Our target is a 4Fe-4S ferredoxin-type iron-sulphur binding domain from Syntrophomonadaceae.

Target sequence: MKVVAWTEYCLGCGLCEIYCAAQHDGYNGNVLKIFKKGRPMHRSRLLKAEQGTWLNTCMHCTHAPCINGCISGAIKRDPNGIVYVDYERCVGCYSCVMLCPHGHVRPWSERHQVLKCDLCRDTGLPSCVANCPNGALQLVD

Starting minibinder: GPLKPPLLFLADDGRLVQVPVRKDGTVHVEVLDANNRPVRPKEALPPNSTEADVRELLASRGVDLDRFRKIPIRQ

Computed backbone of the complex, before any changes:
Amino acid sequence: MKVVAWTEYCLGCGLCEIYCAAQHDGYNGNVLKIFKKGRPMHRSRLLKAEQGTWLNTCMHCTHAPCINGCISGAIKRDPNGIVYVDYERCVGCYSCVMLCPHGHVRPWSERHQVLKCDLCRDTGLPSCVANCPNGALQLVD
Amino acid sequence: GPLKPPLLFLADDGRLVQVPVRKDGTVHVEVLDANNRPVRPKEALPPNSTEADVRELLASRGVDLDRFRKIPIRQ
């Protein structure tokens, strides 16, 4: 499973990042609270270039370099094939950041850990998909 | 038969081929990399184009649509 982006439909508004940040770290979807501790810590990132805007999000690779390189065993795959970080085990070595060929794992310097999309596995519906105003994002198997 | 957008094709390496719904009925074909980044200009086809026409266009650009699987679009 992964989130794909329809560049034709993307408005460039950034709501996907806002709701991504709000879905994690105890905010429980409350977008008004994600700015209280500095910048929102979204897992997926909206990128912009001459050809348009798109959401850069983890593709949950079958042969995930981030799993193979994780020295603490913190990066795991669930029964649905979703690749996620166990933050109780993550020690912030950043091997997964360097090994991901797509830039889908980023440093989380405040916590000495990493930021990675987990498809909002706790709810089963990615918040970026649910809150895109123009249907530019789609969860695919 | 003519294409009925939207169409989405996904390769194992994460590349996408997209044929979006367009308000004016024109057929555009877009190729994206694994980061959802457009990697070439959108290609335009006549409104009554078929999936075979898309396949032929992409082949002429070095994109083998047989390496992609068609993804169901939920309405």

Every structure and binding outcome here is a computed prediction, not a laboratory measurement.

## Positions 10 and 20

We begin with Leu10Glu and Pro20Phe in the binder. Leu10 rests against the target's Lys2, and Pro20 against its Trp6, Glu8 and Tyr9.

Predicted affinity is lower, so the starting design stays. The mutant has no reliable placement on the target. Perhaps phenylalanine is too bulky for proline's spot, but either mutation could be responsible.

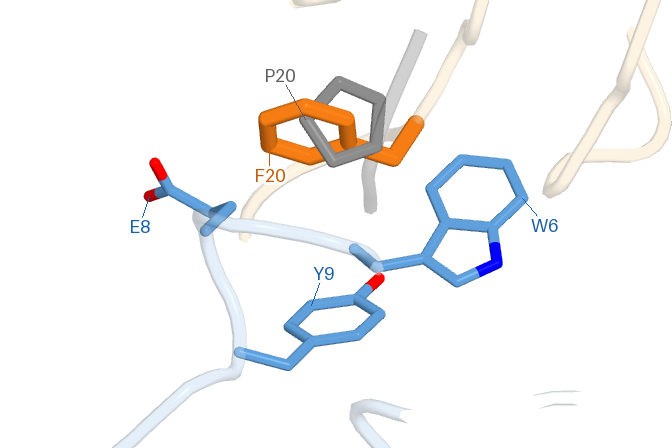
Pro20Phe beside Trp6, Glu8 and Tyr9, with the old side chain gray, the new one orange and target residues blue. Each close-up shows one of several predicted models, with close polar atoms joined by dashes; some don't hold up in repeat predictions, and the text doesn't count them.

## Positions 38 and 69

Next come Pro38Ser and Arg69Asn. Pro38 lies against the target's Thr7, Gln51 and Trp54, with a backbone hydrogen bond to Gln51. Arg69 hydrogen-bonds to the backbone of the target's Asp141.

This mutant is inferior by the score and is dropped. Its position is uncertain, though serine may loosen the loop and asparagine may lack arginine's reach.

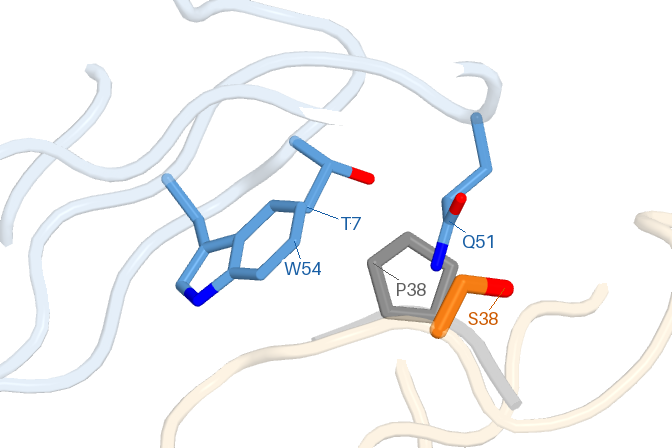
Pro38Ser, overlaid on the earlier pose, with the target's Thr7, Gln51 and Trp54.

## Positions 21 and 35

Now take Val21His and Asn35Ser. Val21 hydrogen-bonds through its backbone to the target's Tyr9. Asn35 touches the target's Asn56 and His102, and hydrogen-bonds to His104 and, through its own backbone, to Trp54.

The pair is predicted to improve binding and gives us the best design so far. His21 keeps the Tyr9 bond, while Ser35 bonds to His104 and the backbone of His102. The binder's Gly14 and Ala34 gain backbone bonds to the target's Lys2, so the smaller serine may let the loop settle differently.

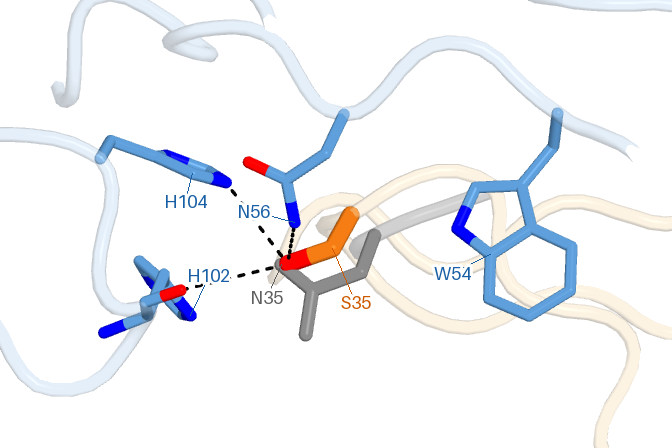
Asn35Ser with the target's Trp54, Asn56, His102 and His104.

## Positions 28 and 35

His28Phe comes with the reversal Ser35Asn. His28 only grazes the target's Glu8, and Ser35 holds the bonds we just saw.

Predicted affinity is about unchanged, and we keep neither mutation. Phe28 finds no lasting contact. Asn35 regains the target's Trp54 and Asn56, but the binder loses bonds to Lys2 and Thr7, so gains and losses may cancel.

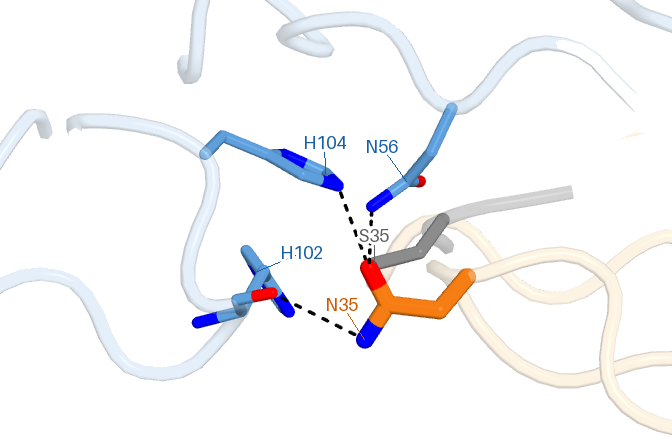
Ser35Asn with the target's Asn56, His102 and His104.

## Positions 13 and 18

Consider Asp13Phe and Gln18Ile. Asp13 brushes the target's Met59, while Gln18 lies against its Trp6 and hydrogen-bonds to the backbone of its Ala5.

Predicted affinity is much lower than for the best design so far, and no dependable pose emerges. Isoleucine's side chain cannot hydrogen-bond, so losing the link to Ala5 is a plausible cause.

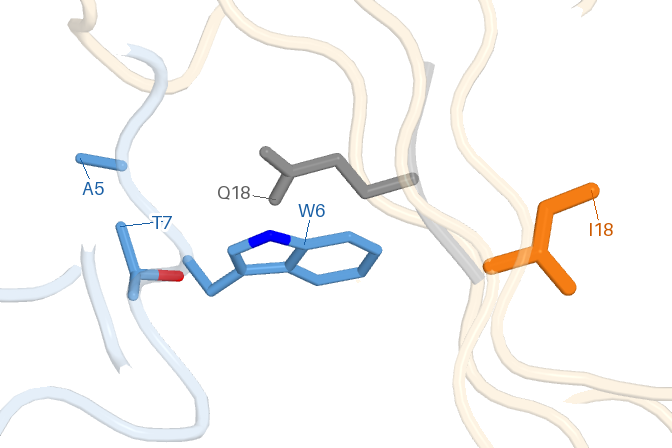
Gln18Ile, overlaid on the earlier pose, with the target's Ala5, Trp6 and Thr7.

## Positions 18 and 42

Gln18Phe changes that same partner of Ala5 and Trp6. Alongside it, Lys42Tyr replaces a lysine that forms a salt bridge with the target's Glu8.

By the score, this mutant is far inferior. We cannot trust its placement, but phenylalanine cannot supply glutamine's hydrogen bond, nor tyrosine lysine's charge. Either loss could matter.

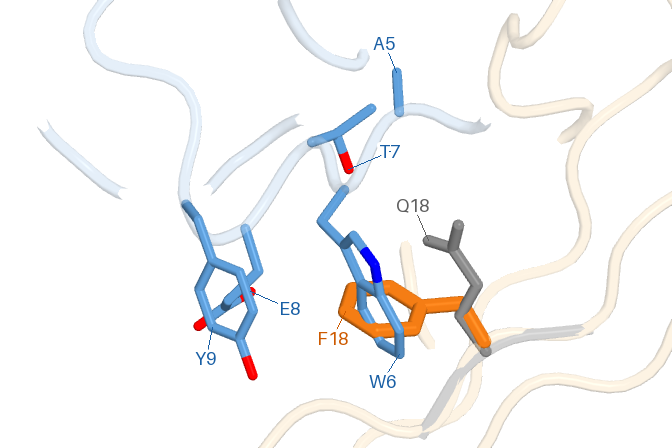
Gln18Phe, overlaid on the earlier pose, with target residues Ala5 through Tyr9.

## Positions 20 and 38

Pro20Arg and Pro38Tyr replace the prolines that sit against the target's Trp6, Glu8 and Tyr9, and its Thr7, Gln51 and Trp54, respectively.

Together they are predicted to impair binding severely, with no well-defined complex. Proline both stiffens a loop and offers a compact nonpolar surface, and these larger residues may fail to reproduce that fit.

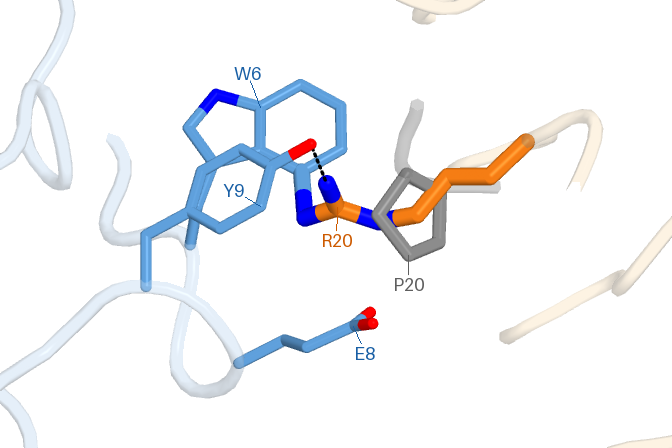
Pro20Arg with the target's Trp6, Glu8 and Tyr9.

## Positions 19 and 30

Here we have Val19Met and Glu30Asp. Val19 hardly reaches the target's Trp6, and Glu30 hydrogen-bonds to its Thr7.

The mutant is inferior by the score, so we move on without it. Met19 stays marginal. The shorter Asp30 loses the Thr7 bond and sits near the target's Glu8, where like charges probably repel.

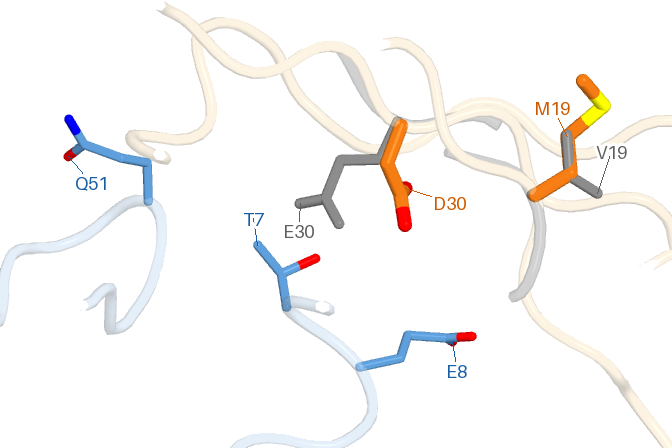
Glu30Asp and Val19Met with the target's Thr7, Glu8 and Gln51.

## Positions 8 and 32

Leu8Ala and Leu32Trp both fall on binder strands. Leu8 contacts the target's Trp6, and Leu32 now only skims its Ala5 and Thr7.

Predicted affinity is higher, making this the best design so far. Ala8 still meets Trp6, while Trp32 lies against Ala5, Thr7 and the target's Trp54. The broad indole ring probably fills space that leucine left open, although we cannot separate its effect from the alanine's.

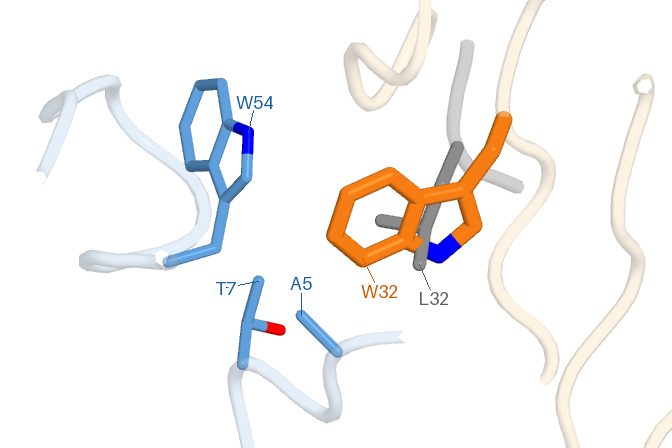
Leu32Trp with the target's Ala5, Thr7 and Trp54.

## Positions 21, 28 and 35

Now we combine His21Val, His28Phe and Ser35Asn. His21 has the backbone bond to the target's Tyr9, His28 grazes its Glu8, and Ser35 bonds to its His102 and His104.

This mutant is superior by the score and becomes the best design so far, with the original residues back at 21 and 35. Val21 keeps the Tyr9 bond, while Phe28 and Asn35 make only glancing contacts. The gain may be indirect: the binder's Glu30 and Lys42 settle against the target's Thr7, and its Arg37 bonds to the His102 backbone. His28Phe with Ser35Asn was neutral earlier, so context seems to matter.

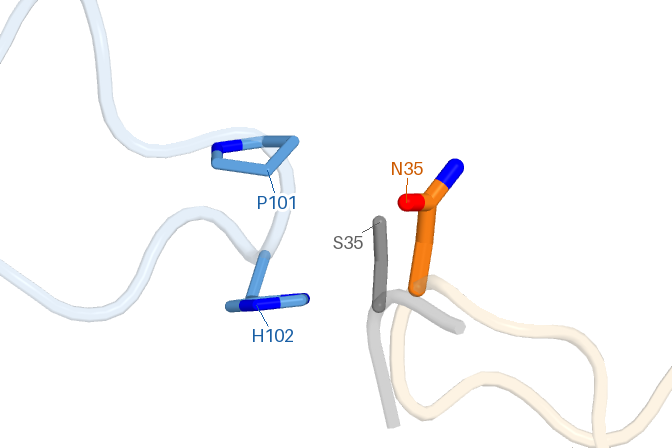
Ser35Asn with the target's Pro101 and His102.

## Positions 32 and 37

Take Trp32Met and Arg37Glu. Trp32 covers the target's Ala5, Thr7 and Trp54, while Arg37 touches Trp54 and bonds to the His102 backbone.

Predicted affinity is far lower. Met32 makes no persistent contact, and Glu37 keeps Trp54 but loses the bond. Methionine probably cannot cover the indole's area, and glutamate cannot donate a hydrogen bond as arginine does.

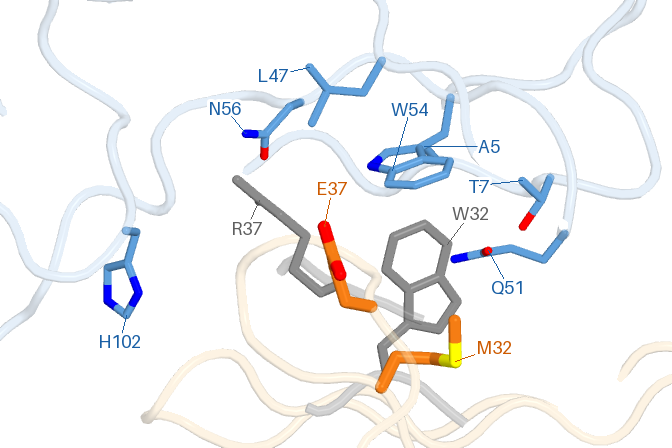
Arg37Glu and Trp32Met with target residues including Ala5, Thr7, Trp54 and His102.

## Positions 22 and 32

Arg22Ala replaces a salt-bridge partner of the target's Glu8, and Trp32Val changes the residue over its Ala5, Thr7 and Trp54.

The combination is predicted to impair binding greatly. Neither new residue holds a contact, and the binder shifts, its Pro6 and Pro20 leaving the target's Trp6. Both replaced residues may have been helping to hold it in place.

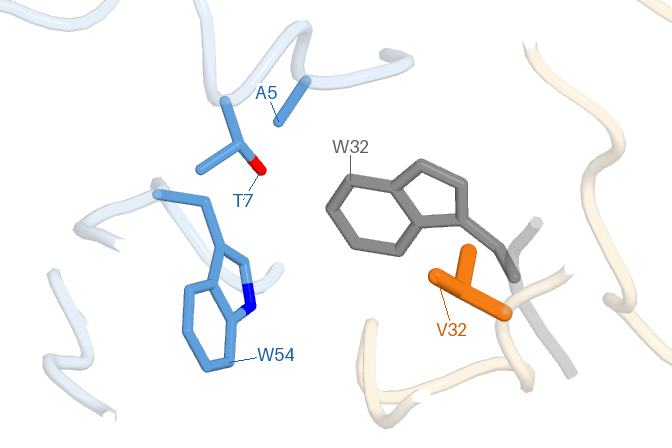
Trp32Val with the target's Ala5, Thr7 and Trp54.

## Positions 20 and 74

We turn to Pro20Tyr and Arg74Met. Pro20 nestles against the target's Trp6, Glu8 and Tyr9, whereas Arg74 just brushes its Gln138.

The result is far inferior by the score. Met74 remains peripheral. Tyr20 keeps Trp6 and Glu8 but loses Tyr9, as does the neighbouring Val21 backbone. As with phenylalanine and arginine, a large residue here may disturb the loop.

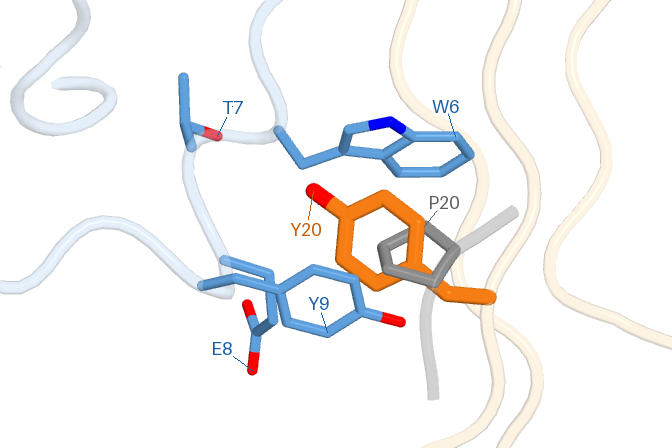
Pro20Tyr with the target's Trp6, Thr7, Glu8 and Tyr9.

## Positions 8 and 14

In Ala8Asp and Gly14Asn, the alanine touches the target's Trp6, and the glycine lies at the fringe of its Lys2 and Met59.

Predicted affinity is sharply lower. Asn14 reaches Met59 and Asp8 still meets Trp6, but the binder's Ile73 loses that ring. A charge may be unwelcome where leucine and alanine both fitted, or the strand may need glycine's flexibility.

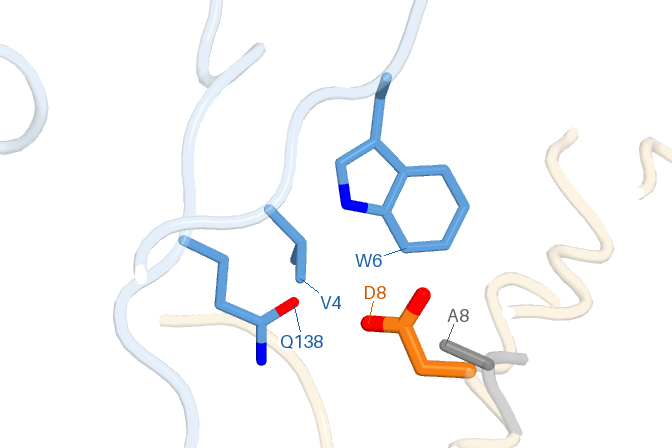
Ala8Asp with the target's Val4, Trp6 and Gln138.

## Positions 8, 10 and 18

Ala8Gln, Leu10Glu and Gln18Lys come together. Ala8 and Gln18 contact the target's Trp6, Gln18 also bonds to its Ala5, and Leu10 touches its Lys2.

These mutations are predicted to impair binding badly, and the pose is unresolved. Added polarity and charge may suit this largely nonpolar contact poorly, even with Lys2 nearby to pair with glutamate.

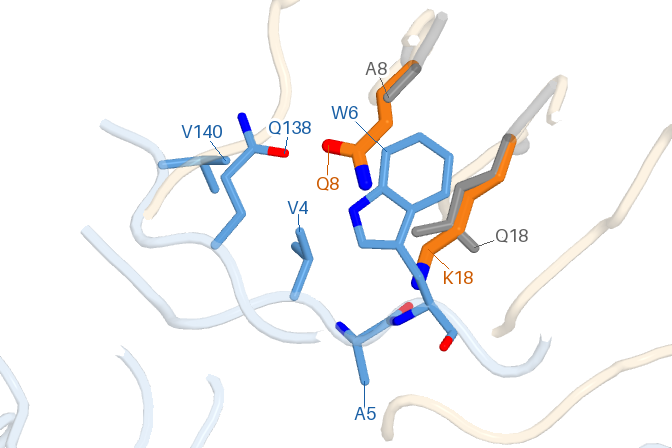
Gln18Lys and Ala8Gln, overlaid on the earlier pose, with target residues including Val4, Ala5 and Trp6.

## Positions 16, 41 and 42

Next are Leu16Trp, Pro41Met and Lys42Arg. Leu16 rests on the target's Val4, and Pro41 skims its Gln51. Lys42 salt-bridges to the target's Glu8 and hydrogen-bonds to Thr7 and the Gln51 backbone.

By the score the mutant is greatly inferior, and it has no convincing pose. Arginine preserves the charge but may not fit lysine's network, and tryptophan may crowd Val4. We cannot apportion the loss.

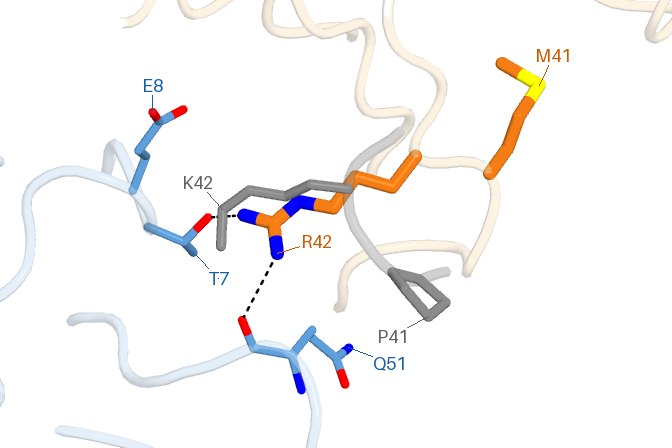
Lys42Arg and Pro41Met with the target's Thr7, Glu8 and Gln51.

## Positions 19 and 34

Val19Ala and Ala34Ser alter residues that scarcely touch the target, the first near its Trp6 and the second near its Met59 and His102.

Predicted affinity is much lower. Both new residues remain marginal, so their own contacts do not explain it. Elsewhere, the binder's Val21 and Arg37 lose their hydrogen bonds, which suggests a change in how its loops are supported.

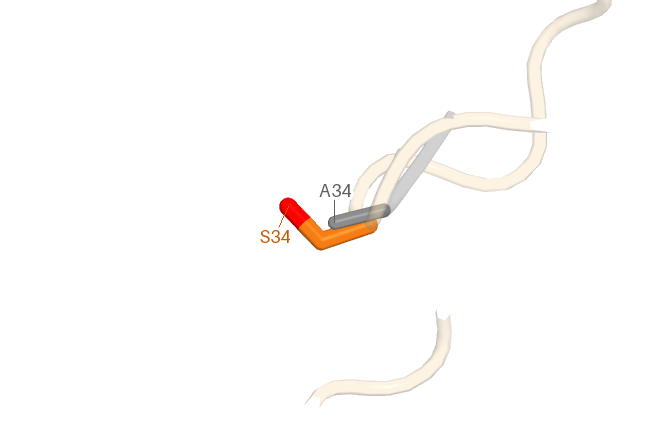
Ala34Ser, with no target residue close enough to be drawn.

## Positions 18 and 36

Consider Gln18Asn and Asn36Trp. Gln18 bonds to the target's Ala5 and touches its Trp6, while Asn36 bonds to its Asn56 and touches its Met59.

The pair is predicted to impair binding heavily, leaving the placement in doubt. Asparagine keeps glutamine's amide but may be too short to reach Ala5, and tryptophan may be too large for position 36.

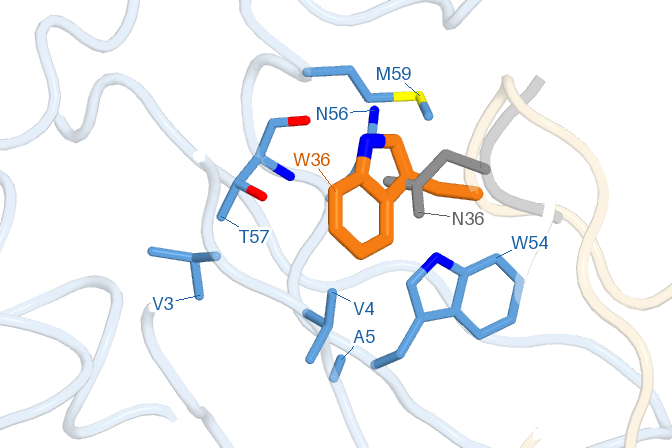
Asn36Trp, overlaid on the earlier pose, with target residues including Trp54, Asn56 and Met59.

## What this target wants

The best design overall carries Leu8Ala, His28Phe and Leu32Trp. It is far superior to the start by the score, and its interface is predicted with confidence.

Final sequence: GPLKPPLAFLADDGRLVQVPVRKDGTVFVEVWDANNRPVRPKEALPPNSTEADVRELLASRGVDLDRFRKIPIRQ

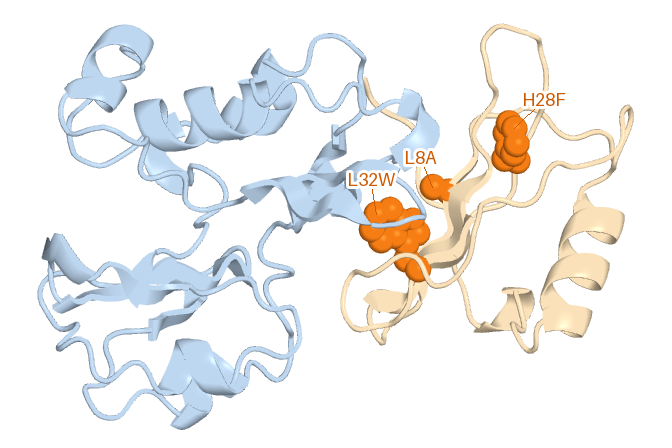
The final complex, with the target pale blue, the binder pale orange and side chains that differ from the start as orange spheres.

Since mutations always came in groups, preferences at single positions are inferences. The predictions favor a binder built around the target's stretch from Val4 to Tyr9, together with its Trp54. The target's Trp6 suits nonpolar neighbours, namely the binder's Pro6, Ala8, Pro20 and Ile73, with Leu10 and Leu16 extending the contact to the target's Lys2 and Val4. A broad aromatic at binder position 32 covers the target's Ala5, Thr7 and Trp54, with Pro38 alongside.

For polar contacts, the predictions favor the right reach as well as the right chemistry: the binder's Gln18 to the Ala5 backbone, Glu30 to Thr7, Asn36 to Asn56, Arg37 to the His102 backbone, and the positive Arg22 and Lys42 to Glu8. Binder positions 21 and 35 accept more than one residue.

The predictions argue against replacing Gln18 or the prolines at 20 and 38, putting polar residues at 8 or an acid at 10, shrinking Trp32, and bringing negative charge near the target's Glu8. They also favor caution with residues such as the binder's Val19, which hardly meet the target but may support those that do.